# Antibody Fv interface with the arsenate-mycothiol transferase ArsC2

A tyrosine set among the prolines and cysteines of a surface loop is the landmark of this site on bacterial ArsC2. A strand follows the loop, and a short helix lies to one side.

Target sequence: MKRKVAFVCVHNSCRSQMAEGWAKKLGSDVLEAYSAGTEKYPEVKPLAVQVMEEAGVDMSDHHPKLLSDIPAEVDILITMGCNVECPYVPCQHIEDWGLTDPSGGPIEDYRKTRDIIKEKVEDLIQRVKNNQI

Starting Fv: VH: EVKLEESGGGLVQAGGSMKLSCVASGFTDDQYFTNWVRQSPEKGLEWVAEIKVLYPTVATHYAESVKGRFSISRDDSRSTVYLQMNNLRAEDTGIYYCTRINPTWYFAMDYWGQGTSVTVSS VL: DIVLTQSPASLAVSPGQRATISCRPSESLSLYAYLYLNWFQQKPGQPPKLLIYAASKLASGVPARFTGSGSGTDFSLNIHPMEEDDIAMYFCQQTYKKPKTFGGGTKLEIK

Modelled complex:
């Protein structure tokens, strides 16, 4: 049975959206991926969309969501680096990936963040498949 | 049987040090969050410190009144959490409980130890 | 810090009747549908025991005569019917922001 995973940051406009995109592309056999923010924000960052599309991940149906828009309980909660500022939702397993927010910086910062998130999502998928979490 | 057991309390002079232990047994999952809470007649129940295991890191947090004097740590091999208390003051007197945080119960403190008594004399 | 004001400080209730304890946080404890308010019972010489989490959800093994309600900055614990075994101190607690804080307590006695 697929594990529900929620990727959370403040605005759900960059890091958590990239993570959702990678999880859906790479791990749909074992993960049911969601993302959300703790504060309202109008759109996914255009540079985040651009760099994910460069890597072959279609983000066209992605939009910022609030915690109220995703399942009330998940199996895995991943915070992108806001663990002190992000209240946790009920879950079985929690991680904080401690990622730098590339927003406001050059596109290369977005590409670096994209690639780091890919590696972390790949690691997460393997740990799930190996019953390590 | 699920159990938390504190130890290490006693009488200590102001300015002294003391190390408390919290041993967990009977839990079938990892302890992600352990908290210390103390209780005194003057201040009631007072949160002291938290250790959170948030792969790949471990985070600690402290009440302002103990920051810089107390240190919380974990011994993964023994399912033991410690509270190192330095430069103790009379206001640190109380019963110290360790508690487990339940992530599926909205992070409520669902298990408490019996407590260990700490008395700081002047 | 979030201050939790409990009322009354002391309450005497006849067996079989209803006891109501109030907890008023200094700021909202609601994040969307999530409520970060818990209730504890403490008997002499014992640690606190969790009764209610998420404002209204019953902890394992707690009798249904305990009910929690409220949202935002106004929460209550109800005990009905009151039984002699319910003589204790009762505390509310918030886990929304650090430092985590507790109410001052309510002593519940038999009238």
């Amino acid at each position: 049975m697929k594990r529900k995973v929620a990727f959370v940051c403040v605005h759900n406009s960059c890091r958590s959206q990239m993570a959702e995109g990678w999880a859906k592309k790479l791990g749909s056999d074992v993960l049911e991926a969601y993302s959300a923010g703790t504060e309202k924000y109008p759109e996914v960052k255009p540079l985040a969309v651009q760099v994910m599309e460069e890597a072959g991940v279609d983000m066209s149906d992605h939009h910022p969501k609030l915690l109220s828009d995703i399942p009330a309980e998940v199996d895995i909660l991943i915070t992108m680096g806001c663990n002190v500022e992000c209240p946790y939702v009920p879950c079985q397993h929690i991680e904080d990936w401690g990622l730098t927010d590339p927003s406001g910086g050059p596109i290369e910062d977005y590409r670096k963040t994209r690639d780091i998130i890919k590696e972390k999502v790949e690691d997460l998928i393997q740990r799930v498949k190996n019953n390590q979490i | 049987e699920v159990k938390l057991e504190e130890s290490g309390g006693g009488l200590v002079q102001a300015g002294g040090s003391m190390k408390l232990s919290c041993v967990a047994s009977g839990f079938t999952d990892d302890q992600y969050f352990t908290n210390w809470v103390r209780q005194s007649p003057e201040k009631g129940l007072e949160w002291v410190a938290e250790i959170k295991v948030l792969y790949p890191t471990v985070a600690t947090h402290y009440a302002e009144s103990v920051k810089g004097r107390f240190s919380i740590s974990r011994d993964d091999s023994r399912s033991t959490v410690y509270l190192q208390m330095n430069n103790l003051r009379a206001e640190d007197t109380g019963i110290y409980y360790c508690t487990r945080i339940n992530p599926t119960w909205y992070f409520a403190m669902d298990y408490w130890g019996q407590g260990t008594s700490v008395t700081v004399s002047s | 810090d979030i201050v939790l004001t409990q009322s009354p400080a002391s309450l005497a209730v006849s067996p079989g009747q209803r006891a109501t304890i109030s907890c008023r946080p200094s700021e909202s404890l609601s994040l969307y549908a999530y409520l970060y308010l818990n209730w504890f019972q403490q008997k002499p010489g014992q640690p606190p025991k969790l009764l209610i989490y998420a404002a209204s959800k019953l902890a394992s093994g707690v009798p249904a005569r305990f009910t929690g309600s409220g949202s935002g900055t106004d929460f209550s614990l109800n005990i009905h019917p009151m039984e002699e075994d319910d003589i204790a101190m009762y505390f509310c607690q918030q886990t929304y922001k650090k430092p985590k804080t507790f109410g001052g307590g309510t002593k519940l006695e038999i009238k």

Structures and outcomes here all come from computer prediction, and nothing has been measured in the lab. Binder residues are marked HC (heavy chain) or LC (light chain) and numbered sequentially along each chain; unmarked residues belong to the target. Each variant is compared with the parent, the best design up to that point.

The landmark, Tyr88, starts out hydrogen-bonded to HC Lys52 and LC Tyr36 and packed against HC Phe107. CDR-H2 meets the strand at Ile94 to Asp96, CDR-H3 lies along Pro90 to Gln92, and CDR-L1 reaches the helix at Leu67 and Ser68.

## The strand and the Cys91 backbone

The variant with HC Y32S, L54M and T104S plus LC L31M scores above the starting design. HC Met54 keeps the leucine's packing on Ile94 and Asp96, and adds Glu95 and a backbone hydrogen bond to Asp96, which HC Thr57 now touches too. HC Ser104 trades packing on Gln92 for a backbone bond to Cys91. LC Met31 stays on Pro87, and HC 32 has no steady contact either way. Closer backbone pairing may explain the gain, though no substitution is isolated. This becomes the parent.

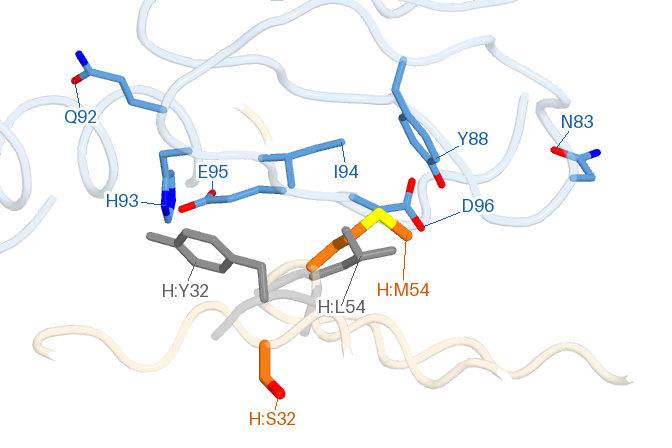
HC L54M and Y32S near Tyr88 and Gln92 to Asp96, with old side chains gray, new ones orange and target residues blue. Each close-up shows one of several predicted models, with close polar atoms joined by dashes; the discussion ignores those that don't recur across predictions.

HC Q31N, M54L, P103F and S104T together score far below the parent, and the complex can no longer be modelled with confidence. Two substitutions restore starting residues. The others shorten HC Gln31, which bonds to the Ile94 backbone, and put a large ring in place of HC Pro103, which packs on Cys91 and pairs with its backbone.

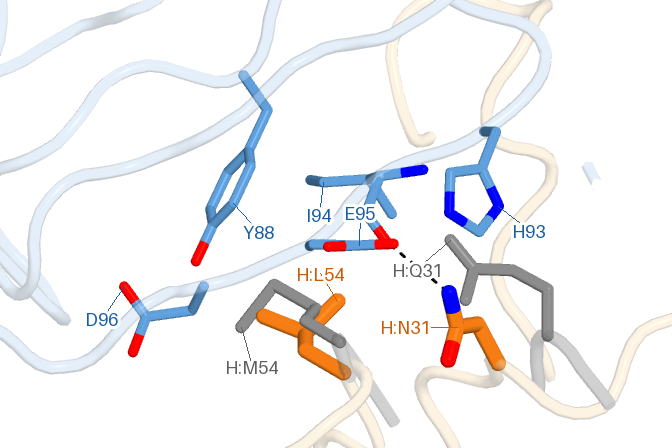
HC M54L and Q31N beside Tyr88 and His93 to Asp96.

Combining HC F33Y, T57V and P103L with LC Y34F is predicted to be strongly deleterious. No reliable binding mode emerges. Valine and phenylalanine lack the hydroxyls that let HC Thr57 bond to Asp96 and LC Tyr34 to the Ala72 backbone. HC Phe33, which rests on Ile94, gains a hydroxyl that may be awkward to bury.

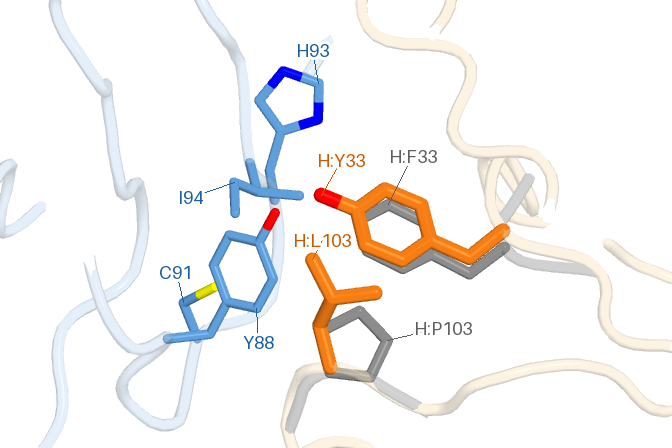
HC P103L and F33Y, overlaid on the parent's pose, with Tyr88, Cys91, His93 and Ile94.

## The Tyr88 loop and its flanks

Predicted affinity is much lower with HC P103D, LC Y34P and LC Y36E, and the placement of the Fv is uncertain. In the parent, LC Tyr34 packs on Ala72, Val89 and Pro90, while LC Tyr36 bonds to the Tyr88 backbone. Losing both rings and bringing two acids to a largely nonpolar loop is a plausible cause.

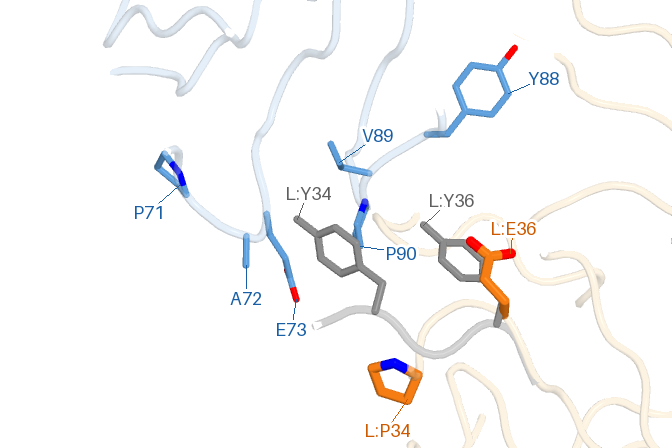
LC Y34P and Y36E, overlaid on the parent's pose, by Pro71 to Glu73 and Tyr88 to Pro90.

The set HC F33I, P103R and F107E with LC Y32F is predicted to impair binding severely, leaving no dependable model. HC Phe33 and HC Phe107 both cover Ile94, and the latter also meets Tyr88, so charges at HC 103 and 107 probably suit this greasy patch poorly. LC Tyr32, against Leu67 and Ser68, loses only its hydroxyl.

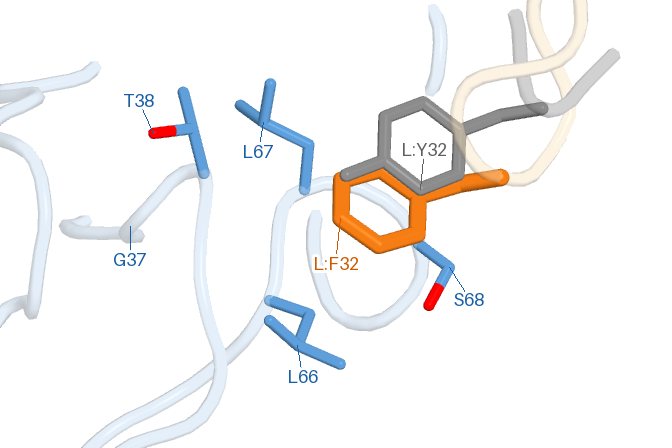
LC Y32F near Thr38 and Leu66 to Ser68.

HC Y55T with HC Y106Q scores well below the parent. HC Tyr55 lies against Glu95 and Arg127 and pairs with the Asp96 backbone, and HC Tyr106 packs on Pro90. The variant's geometry is unresolved, but smaller polar side chains presumably cannot replace these broad aromatic faces.

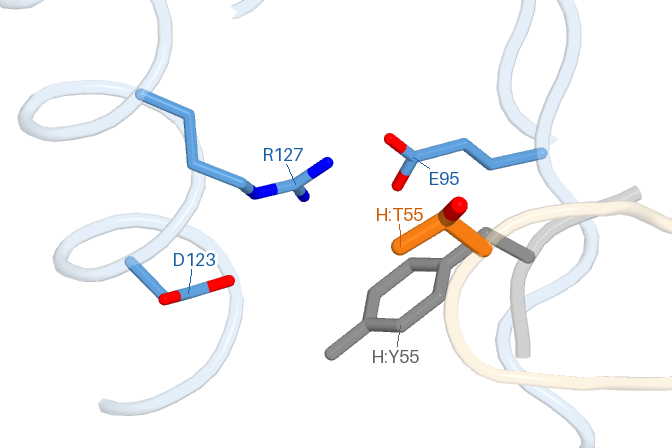
HC Y55T with Glu95, Asp123 and Arg127.

HC P103D, this time with LC Y34M and Y36L, is predicted to be highly deleterious and yields no trustworthy complex. Methionine and leucine are hydrophobic, but neither side chain can make the tyrosines' hydrogen bonds to Ala72 and Tyr88. The aspartate facing Cys91 could equally be responsible.

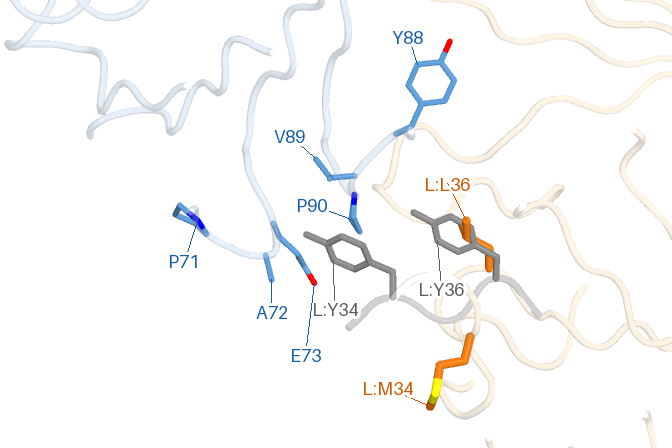
LC Y34M and Y36L, overlaid on the parent's pose, near Ala72 and Tyr88 to Pro90.

## Around Ile94 and Asp96

With HC F33S, M54H and F107Y plus LC Y32W, predicted affinity drops sharply and the Fv finds no convincing position. All three heavy-chain residues pack on Ile94 in the parent, and each becomes more polar, which likely spoils its hydrophobic cover. Tryptophan also adds bulk beside Leu67.

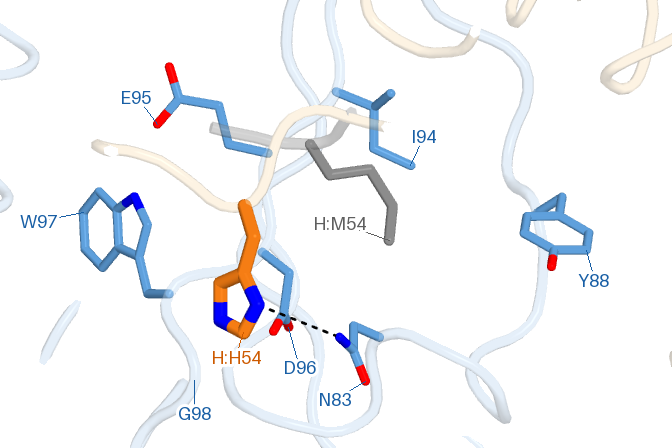
HC M54H by Tyr88 and Ile94 to Gly98.

The pair HC M54I and LC K57R scores far below the parent. HC Ile54 still packs on Ile94 and Glu95 but loses Asp96, backbone bond included. HC Thr57 also loses its hydrogen bonds to Asp96, and HC Pro56 leaves Trp97. LC Arg57 forms a salt bridge with Glu73, where the lysine had no steady contact, yet this apparently cannot offset the loosening of CDR-H2.

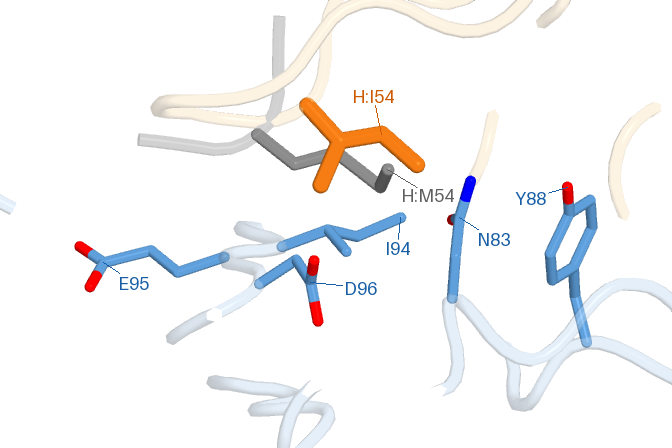
HC M54I by Tyr88 and Ile94 to Asp96.

HC S104W and F107V with LC Y32F are predicted to impair binding greatly. With no credible structure, the reasons are inferred: tryptophan may crowd the spot where HC Ser104 pairs with Cys91, and valine may be too short to span Tyr88 and Ile94. The share of LC Y32F, by the helix, is unknown.

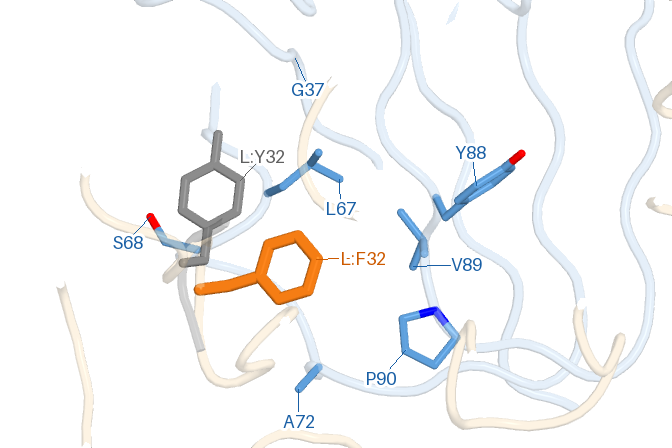
LC Y32F with Leu67, Ser68 and Tyr88 to Pro90.

A variant carrying HC P56L with LC Y34R and Y36S has much lower predicted affinity and an ill-defined binding mode. It replaces the rigid proline that packs on Trp97, and swaps the two tyrosines lining the Tyr88 loop for a charged side chain and a very short one.

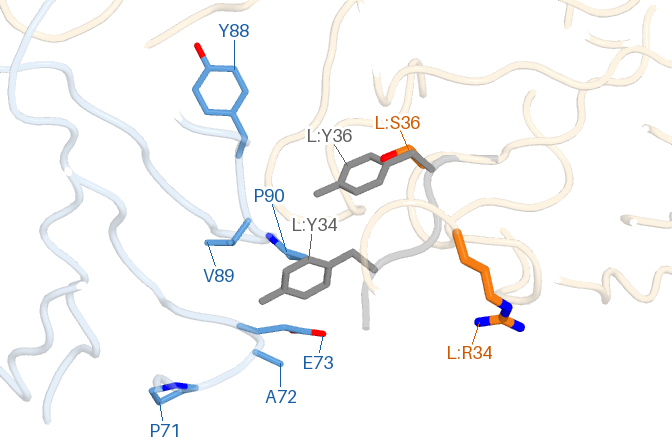
LC Y34R and Y36S, overlaid on the parent's pose, near Ala72 and Tyr88 to Pro90.

HC T57I with LC Y34F is predicted to be strongly deleterious, and no firm arrangement of the chains results. Both substitutions roughly preserve shape while removing a hydroxyl. This suggests that the hydrogen bonding of HC Thr57 to Asp96, of LC Tyr34 to Ala72, or of both is important.

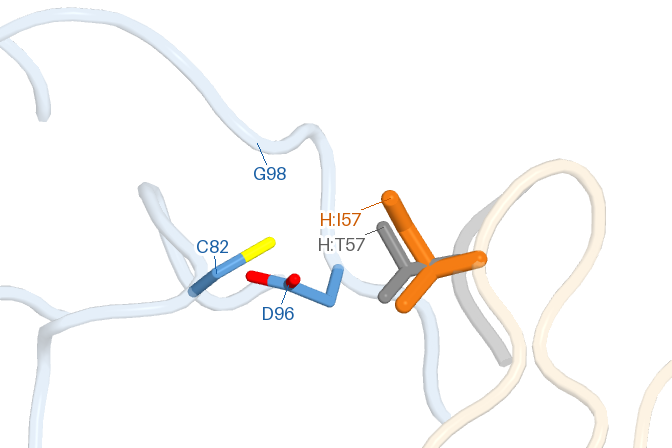
HC T57I, overlaid on the parent's pose, with Cys82, Asp96 and Gly98.

Together, HC F33L, T57A and F107V score far below the parent, without a believable complex. The new residues are all nonpolar but smaller, so they probably leave gaps over Ile94 and Tyr88. Alanine also gives up the threonine's side-chain bonding to Asp96.

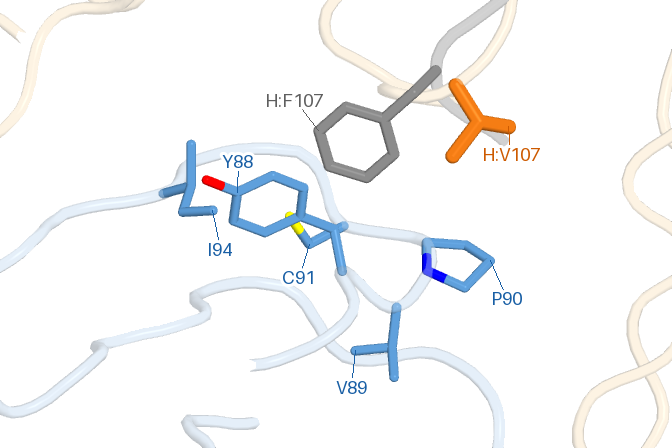
HC F107V, overlaid on the parent's pose, with Tyr88 to Cys91 and Ile94.

## The periphery and the Leu67 helix

HC Y55G with LC Y32R is predicted to impair binding heavily, and the docking becomes unreliable. Glycine removes the ring lying on Glu95 and Arg127 and may make CDR-H2 too flexible. Arginine brings a charge to the place where LC Tyr32 packs on Leu67 and Ser68.

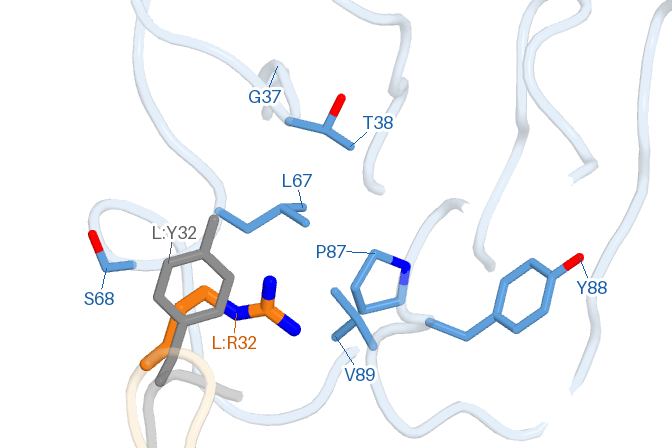
LC Y32R among Thr38, Leu67, Ser68 and Pro87 to Val89.

HC I101V with LC T95S is predicted to be beneficial. Neither position touches the target steadily, before or after, and each simply loses a methyl group. Elsewhere, HC Phe33 gains Tyr88 and HC Phe107 gains Cys91, while LC Tyr34 leaves Pro90 and moves its hydrogen bond from the Ala72 backbone to that of Leu67. The loops may settle differently, but the contacts give no direct explanation. Both substitutions pass into the new parent.

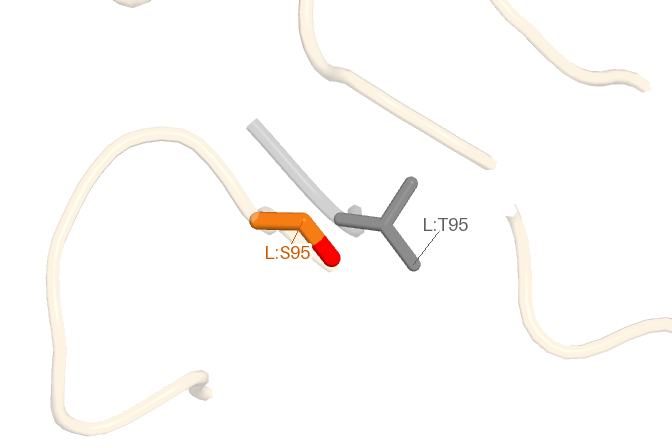
LC T95S, with no target residue near enough to draw.

HC M54I paired with LC K98V scores far below this parent. LC Lys98 only grazes Glu85, and valine makes no steady contact. HC Ile54 packs on Ile94 to Asp96 but loses the methionine's Tyr88 contact and its backbone bond to Asp96. HC Thr57 lets go of Asp96, although LC Tyr34 regains Ala72 and Pro90. Both isoleucine variants thus lose the same hydrogen bonds, suggesting that a branch close to the backbone hinders strand pairing.

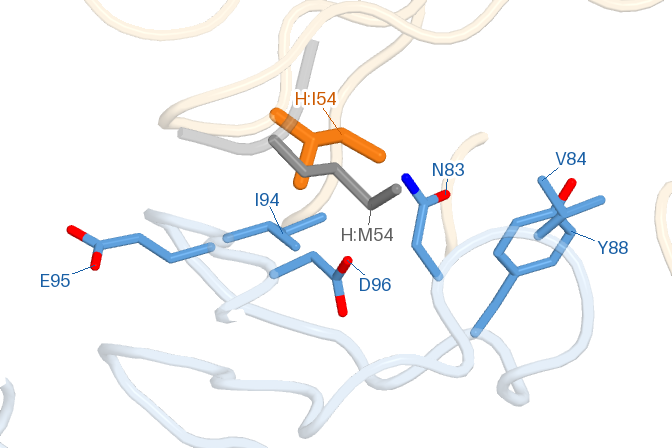
HC M54I by Val84, Tyr88 and Ile94 to Asp96.

Predicted affinity is higher with HC Q31R, LC M31L and LC Y32F. HC Arg31 gives up the glutamine's contact with His93. LC Leu31 adds Cys86 to the packing on Pro87. LC Phe32 loses the tyrosine's contacts with Thr38 and Glu39, including backbone hydrogen bonds, and lies on Leu66, Leu67 and Ser68. LC Tyr34 shifts from Leu67 back to Ala72 and Pro90. Better nonpolar fit of CDR-L1 may be the reason, though the three effects cannot be separated. All are kept.

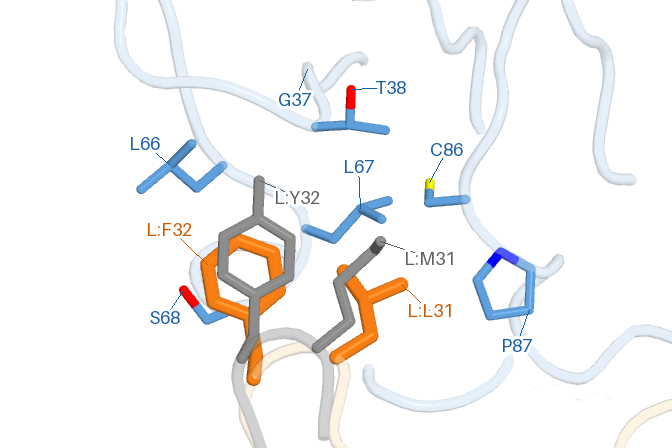
LC Y32F and M31L with Thr38, Leu66 to Ser68, Cys86 and Pro87.

## The whole interface

That variant is the best overall, scoring far above the starting design with a confidently modelled interface. It carries HC Q31R, Y32S, L54M, I101V and T104S, and LC Y32F and T95S; LC 31 is leucine again.

Final Fv: VH: EVKLEESGGGLVQAGGSMKLSCVASGFTDDRSFTNWVRQSPEKGLEWVAEIKVMYPTVATHYAESVKGRFSISRDDSRSTVYLQMNNLRAEDTGIYYCTRVNPSWYFAMDYWGQGTSVTVSS VL: DIVLTQSPASLAVSPGQRATISCRPSESLSLFAYLYLNWFQQKPGQPPKLLIYAASKLASGVPARFTGSGSGTDFSLNIHPMEEDDIAMYFCQQSYKKPKTFGGGTKLEIK

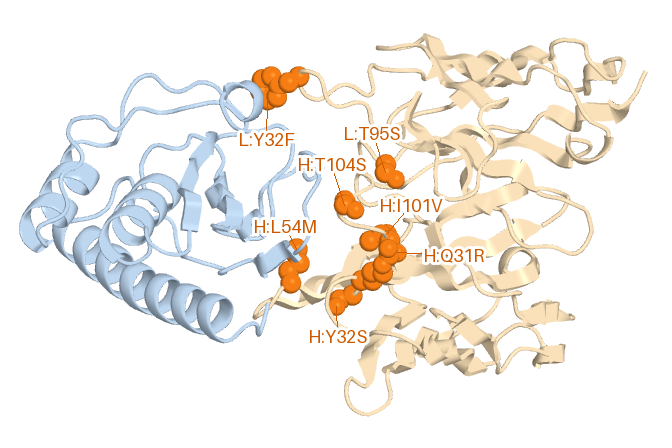
The final complex, with the target pale blue, the binder pale orange and side chains that differ from the start as orange spheres.

The predictions favor a binder that covers the nonpolar surface from Pro87 to Ile94 and hydrogen-bonds to the exposed backbone of Tyr88, Cys91 and Asp96. Most substitutions occur in groups, so preferences at single positions are inferences.

Along the strand, they favor flexible, unbranched methionine at HC 54, tyrosine at HC 55, proline at HC 56 and the hydroxyl of HC Thr57. Over Tyr88 and Ile94, they favor phenylalanines at HC 33 and 107, and beside Cys91 the compact HC Pro103 and HC Ser104. HC Tyr106 and LC Tyr34 cover Pro90, while LC Tyr34 and LC Tyr36 bond to the backbone of Ala72 and Tyr88. Against the Leu67 helix, the ring at LC 32 can do without its hydroxyl.

The modelling argues against isoleucine at HC 54, bulk or charge beside Cys91, smaller or more polar residues over Ile94, and removing the hydroxyls at HC 57 and LC 34 together.